# Reading a minibinder interface on a Pseudomonas DUF4398 protein

Target, a DUF4398 domain-containing protein from Pseudomonas: MKTRTGKSSFTPLHGLKMAALAIGGSLMLAGCAGNPPTEQFAVTESAVNSAVSAGGTEFAAVEMKAAQDKLKQAEIAMHDKKYDQAKVLAEQAEWDARVAERKAQAMKAEQSVKDSQKGVQELRQESQRTVQ

Starting minibinder: HHSRRRRRRRQIIILIIILIKMFAILIKLMNILAELEQLPEERRGRGGEEARRVEEEIKEVKKMIKRTLKEMLAPILIIIHD

A model of the two together, with the target as the first chain:
């Protein structure tokens, strides 16, 4: 009587559970390792565009070139289906683009200070001429 | 006479406007510095070249902040003394 119910009752349900785990496992693996890093490329392209809009091509040309070269390398790695490498390169390009954006913003801000300094110097020269 | 006094009042008003503009730029530079300083904490295990580039920009922005503070002294001194 010990063998009367265990095997035949579990076999059909066990097969269904095994099928469900296989489907679930495949989805997790496809989501982790086998997918192109399209979200990171979208983030990187947005960061490069923001850096260009901030004046990065003019005020941070070295950093912009570094970002654009890294993105090109990431695109080559993507074409070669080296997705881990493509993601790392795209992340590095995003980093360089964010630095370029901040540099361009800072360079523009410092140029505005220089313009204000000229205004102060002109007022100082006017005051000295008049007071003498 | 009235023209000398009116000219000095106009100069002081213009200098105050310039100081307000320089202060706004200082705040913008401080925000840029804070954003740059957050980047190394998020990527601390990464390669040295990216971290060094961020540190160079942090250093440059700190220099810009110091220069802006020094440039604000000139209009302040003109307002107080002349």
């Amino acid at each position: 009587m010990k063998t009367r119910t265990g095997k035949s009752s579990f076999t059909p349900l066990h097969g269904l559970k095994m099928a469900a785990l296989a489907i679930g496992g495949s989805l997790m693996l496809a989501g982790c390792a086998g997918n192109p890093p399209t979200e990171q490329f979208a983030v990187t392209e947005s960061a490069v565009n923001s850096a260009v809009s901030a004046g990065g091509t003019e005020f941070a040309a070295v950093e912009m070139k570094a970002a654009q070269d890294k993105l090109k390398q990431a695109e080559i790695a993507m074409h070669d289906k080296k997705y881990d490498q493509a993601k790392v390169l795209a992340e590095q390009a995003e980093w360089d683009a964010r630095v370029a954006e901040r540099k361009a913003q800072a360079m523009k801000a410092e140029q505005s200070v220089k313009d204000s300094q000229k205004g102060v110097q002109e007022l100082r020269q006017e005051s000295q001429r008049t007071v003498q | 006479h009235h023209s000398r006094r009116r000219r000095r009042r106009r100069q002081i008003i213009i200098l105050i406007i310039i100081l307000i503009k320089m202060f706004a730029i200082l705040i913008k530079l401080m925000n840029i510095l804070a954003e740059l300083e957050q980047l190394p904490e998020e990527r601390r295990g990464r390669g040295g070249e990216e971290a060094r580039r961020v540190e160079e920009e942090i250093k440059e922005v700190k220099k810009m902040i110091k220069r802006t503070l020094k440039e604000m002294l000139a209009p302040i001194l003109i307002i107080i003394h002349d």

The site is a helical stretch of the target, running roughly from Q92 to T130. The binder's first helix lays hydrophobic side chains along target A106, A109, V113, V120 and L123, while its second runs alongside, pairing charges with target D96, K103 and E110. All structures and binding effects here are computed, not measured.

Each mutant is built on the current lead, the best design so far, and compared with it.

## 1. R67L

What happens when leucine takes over from the binder's R67?

Prediction: Binding weakens, so the starting design stays. Arginine forms a salt bridge with target E110, which leucine only grazes, and binder M64 loses contact with target M107. The likely cost is giving up a charge pair with nothing in return.

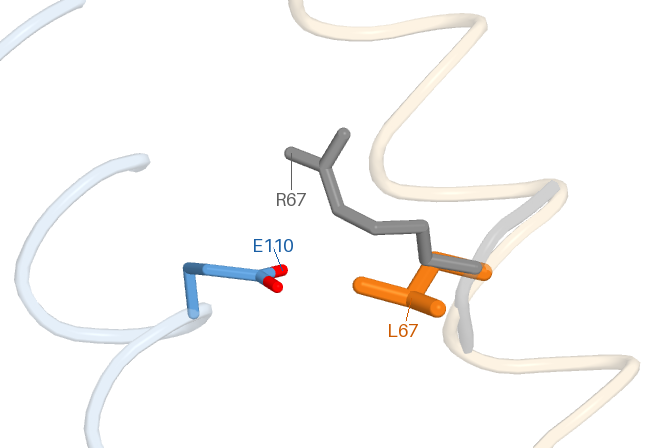
R67L beside target E110, with the old side chain gray, the new one orange and target residues blue. Each close-up shows one of several predicted models, with close polar atoms joined by dashes; the discussion ignores those that don't recur across predictions.

## 2. L15R + E35Q

How does the first helix respond to these replacements?

Prediction: Binding weakens sharply, and the mutant has no reliable pose. Binder L15 had rested on target V120 and L123, and binder E35 had paired with target R102. Putting charge on a hydrophobic patch and removing a salt bridge could each hurt, but their effects cannot be separated.

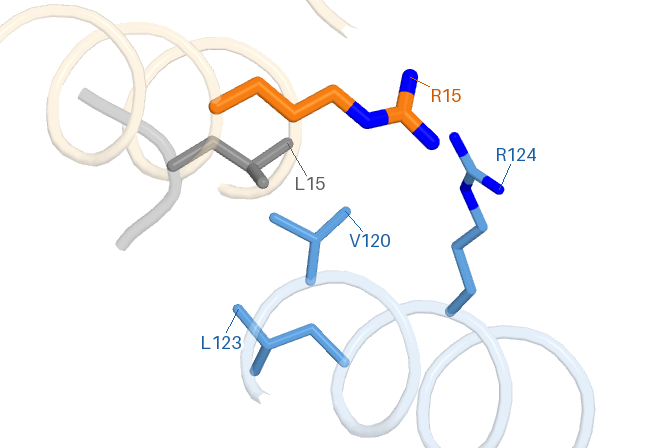
L15R with target V120, L123 and R124.

## 3. L39M

Does it matter whether binder position 39 holds leucine or methionine?

Prediction: Methionine strengthens binding, and this mutant becomes the current lead. It keeps leucine's contacts with target W95 and R98 and also reaches V99. Its longer, flexible side chain probably fits this surface better.

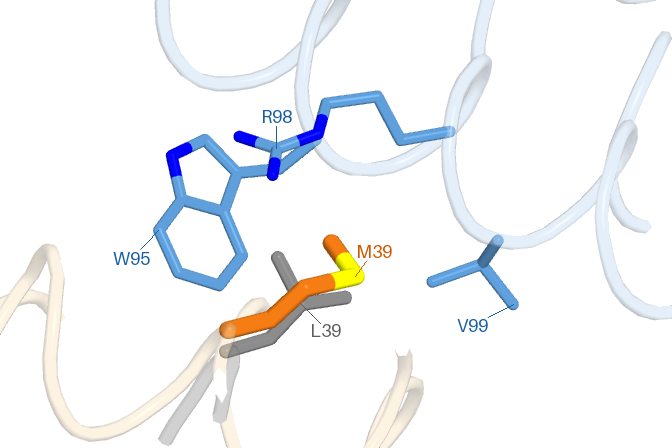
L39M with target W95, R98 and V99.

## 4. E57Y

Binder E57 lies against target K103 and near the similarly charged E63, so what does tyrosine do here?

Prediction: It weakens binding and is dropped. Tyrosine removes the like-charge pairing and still touches K103, but binder E50 loses target Q92, and binder R53 loses its salt bridge to target D96. The bulky ring may unsettle its neighbours.

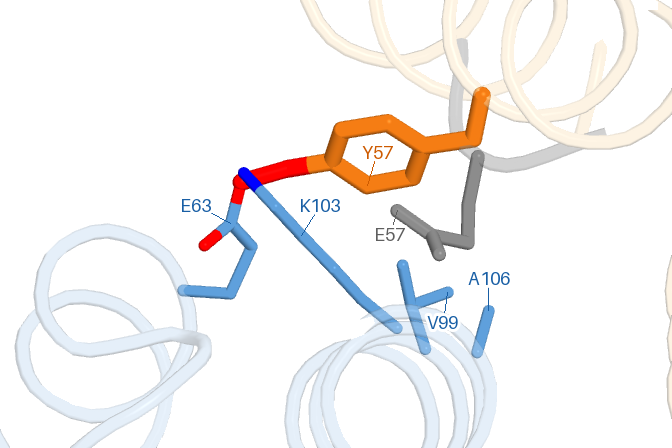
E57Y with target E63, V99, K103 and A106.

## 5. A74E

What follows from placing glutamate at binder position 74?

Prediction: Binding strengthens, and A74E joins L39M in the current lead. Alanine only brushes target V120. Glutamate lies against it, hydrogen-bonds to target Q121 and forms a salt bridge with R124, apparently suiting both the hydrophobic patch and its polar rim.

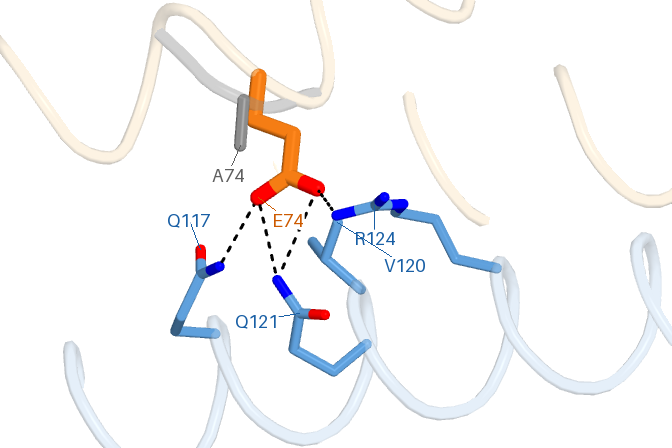
A74E with target Q117, V120, Q121 and R124.

## 6. E42T

In the current lead, binder E42 forms a salt bridge with target R98; how does threonine compare?

Prediction: Binding is about the same, and E42 stays. Threonine makes no lasting contact with the target, which suggests that this salt bridge contributes little.

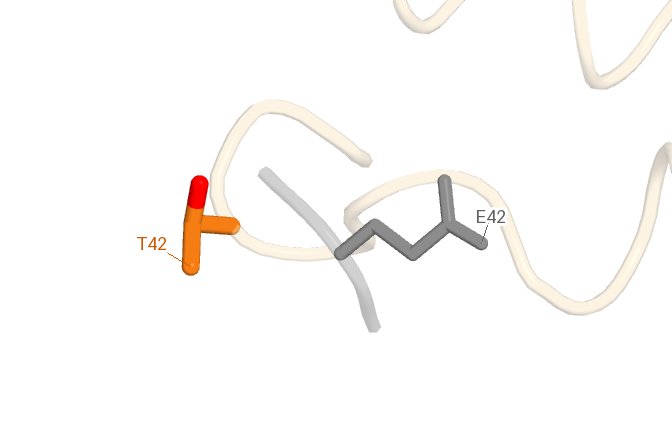
E42T, with the old binder overlaid on the new pose and no target residue near enough to draw.

## 7. E42D + E57R

What if one binder glutamate is shortened and another has its charge reversed?

Prediction: Binding weakens greatly, and the binder adopts a different pose. D42 loses the bridge to target R98, while R57 leaves target K103 and only skims S116 and G119. Since E42T is tolerated, repulsion between R57 and K103 is a plausible cause, though unproven.

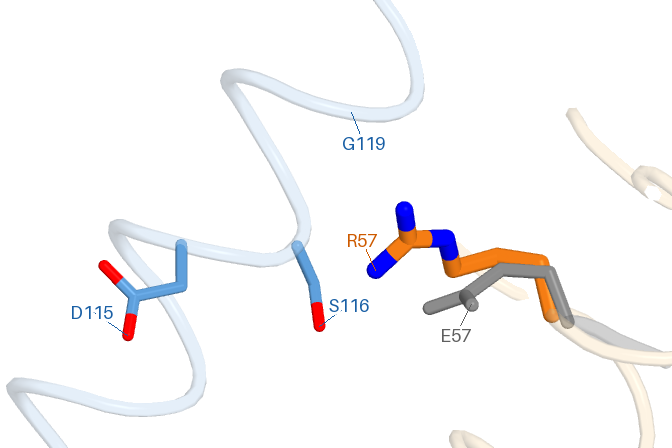
E57R with target D115, S116 and G119, the old binder overlaid on the new pose.

## 8. M39L

With E74 now present, what does returning to leucine at binder position 39 do?

Prediction: It weakens binding, so methionine stays. Leucine keeps target W95 and R98 but loses V99, mirroring the earlier result. Elsewhere, target K70 gains a salt bridge with binder E50 but also comes near the positive binder R53.

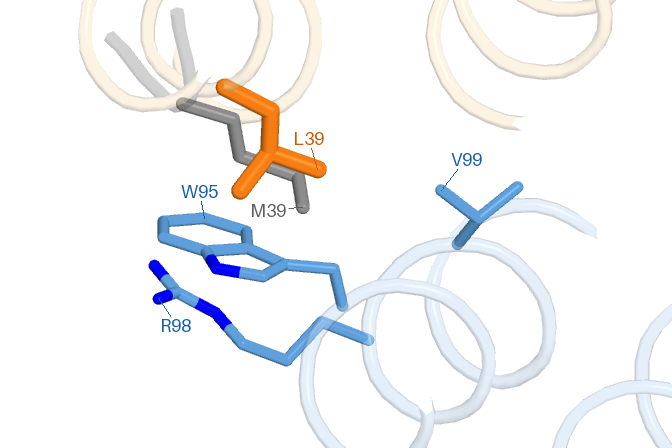
M39L with target W95, R98 and V99.

## 9. Q11I + R53K

How do an isoleucine in the first helix and a lysine in the second fare together?

Prediction: The pair strengthens binding, and both enter the current lead. Binder Q11 hydrogen-bonds to target S127, whereas I11 nestles against L123, E126 and S127. Binder K53 preserves the bridge to target D96, though binder E50 loses target Q92. Broader packing at position 11 is an appealing explanation, but neither replacement is tested alone.

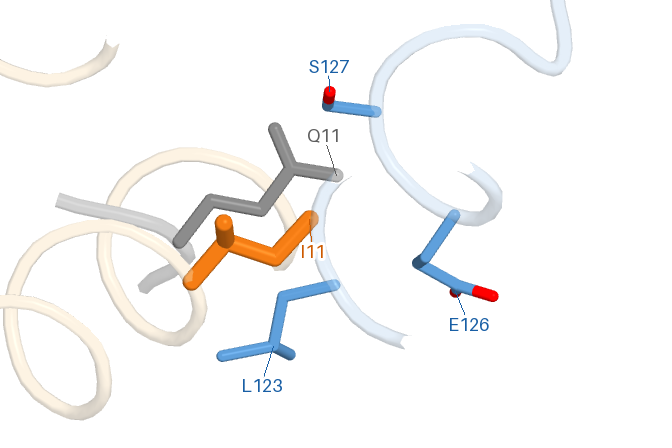
Q11I with target L123, E126 and S127.

## 10. E71V

What does a small hydrophobic side chain do at binder position 71?

Prediction: Binding is essentially unchanged, and E71 is kept. Valine retains the contact with target Q117 and adds V113, but binder E74 loses a hydrogen bond to Q117. Gain and loss may cancel.

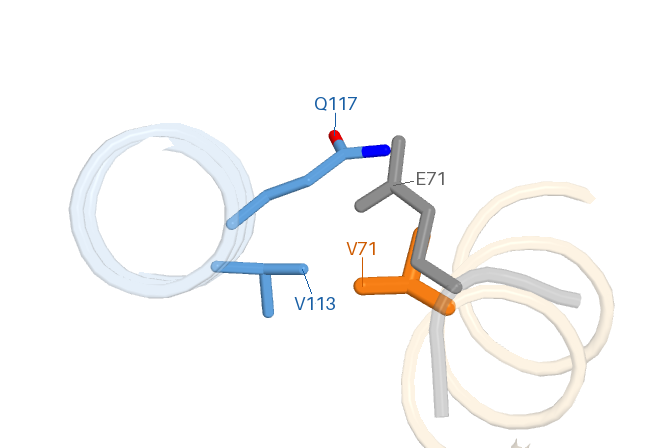
E71V with target V113 and Q117.

## 11. R67F

How does an aromatic ring behave at binder position 67?

Prediction: Binding holds level, so the current lead stands. Phenylalanine trades the salt bridge with target E110 for packing against V113 and K114. Binder R46 also pairs with target E91, and binder D82 hydrogen-bonds to target S127. Unlike leucine, the ring seems to bring enough to offset the lost bridge.

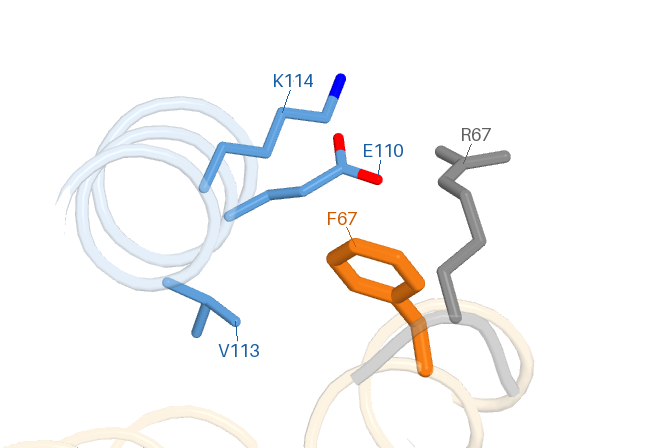
R67F with target E110, V113 and K114.

## 12. R46M

What about methionine at position 46, in the loop between the binder's helices?

Prediction: There is no real change in binding, and R46 remains. Arginine is only marginally in contact with target E91, while methionine settles against target W95. Other binder residues already cover that ring, so further contact may add little.

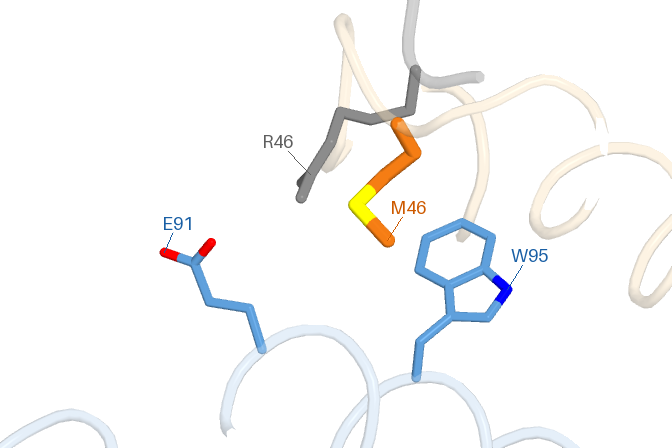
R46M with target E91 and W95.

## 13. E71R

What does reversing the charge at binder position 71 do?

Prediction: Binding stays much the same, and the replacement is not kept. Where glutamate touches only target Q117, arginine hydrogen-bonds to it, bridges to E110 and lies along V113 and K114. Binder M22 also reaches Q117, but binder E74 again loses its hydrogen bond there. More contacts need not mean a better design.

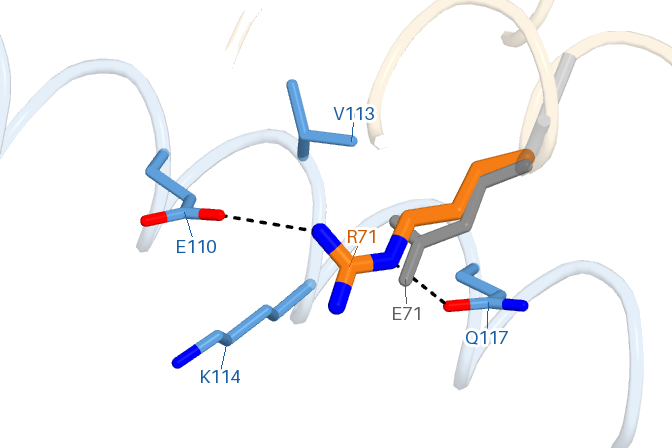
E71R with target E110, V113, K114 and Q117.

## 14. L29F

Binder L29 sits over target A106 and A109; how does a larger side chain fare?

Prediction: Binding barely moves, so leucine stays. Phenylalanine keeps both alanines and adds target E110. However, binder M64 loses target M107, and binder R43 loses a hydrogen bond to the backbone of target E91, perhaps offsetting the gain.

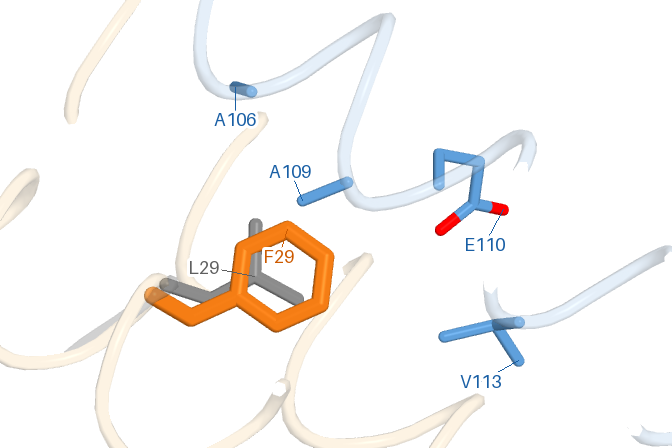
L29F with target A106, A109, E110 and V113.

## 15. I11K + E57Y

What happens with lysine at binder position 11 and tyrosine at 57?

Prediction: Binding weakens markedly, and neither is kept. K11 retains target L123 but loses E126 and S127. Y57 now hydrogen-bonds to target E63 and rests against V99 as well as K103. Binder R46 gains a bridge to target E91, while binder M64 loses target M107. E57Y is unfavorable alone in an earlier lead, and thinner packing at position 11 may add to the cost.

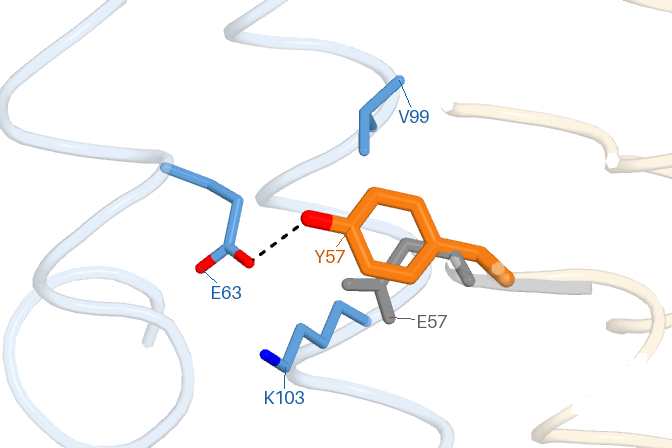
E57Y with target E63, V99 and K103.

## 16. E57Q + T68E

What if the binder gives up a negative charge at position 57 and gains one at 68?

Prediction: This weakens binding substantially, leaving the current lead in place. Q57 still touches target K103, and E68, like threonine, touches target V113. Binder M64 loses target M107, and binder E74 loses its hydrogen bond to target Q117. These modest shifts do not fully explain the drop, although a charge against valine may be costly.

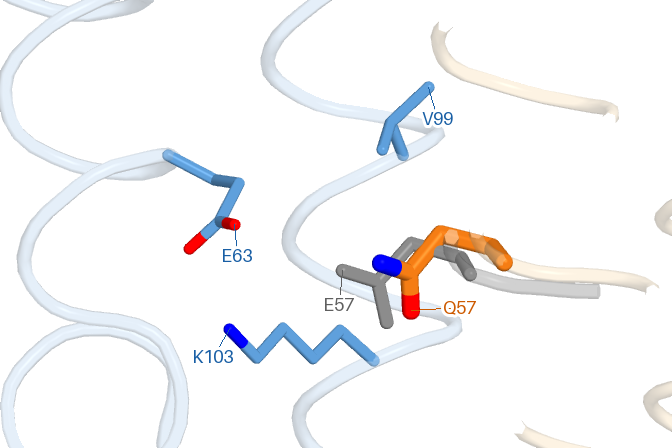
E57Q with target E63, V99 and K103.

## What this target wants from a binder

The best design carries Q11I + L39M + R53K + A74E and is predicted to bind far more strongly than the start, with a confidently modelled interface.

Final sequence: HHSRRRRRRRIIIILIIILIKMFAILIKLMNILAELEQMPEERRGRGGEEARKVEEEIKEVKKMIKRTLKEMLEPILIIIHD

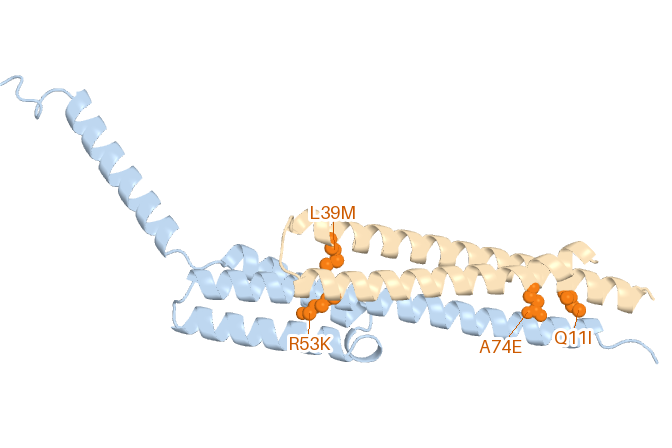
The final complex, with the target pale blue, the binder pale orange and the changed side chains as orange spheres.

The predictions favor a hydrophobic stripe on the binder's first helix, formed by I11, I14, L15, I18, M22, I25, L29 and I32 and running from target L123 to A106. Beside target W95 and R98, position 39 does better with methionine than leucine, although its extra V99 contact is absent from the final model.

On the second helix, they favor glutamate at 74, facing target Q121 and R124, and at 57, beside target K103. Position 53 keeps a positive charge for target D96, and position 67 takes either arginine for target E110 or phenylalanine for V113 and K114. Binder positions 29, 42, 46 and 71 tolerate the single replacements tried, without benefit.

The predictions argue against leucine at 67 and against replacing E57, since every mutant that does so fares worse. They also discourage new charges at binder positions 11, 15 and 68, which face hydrophobic target residues, though that evidence comes only from paired replacements.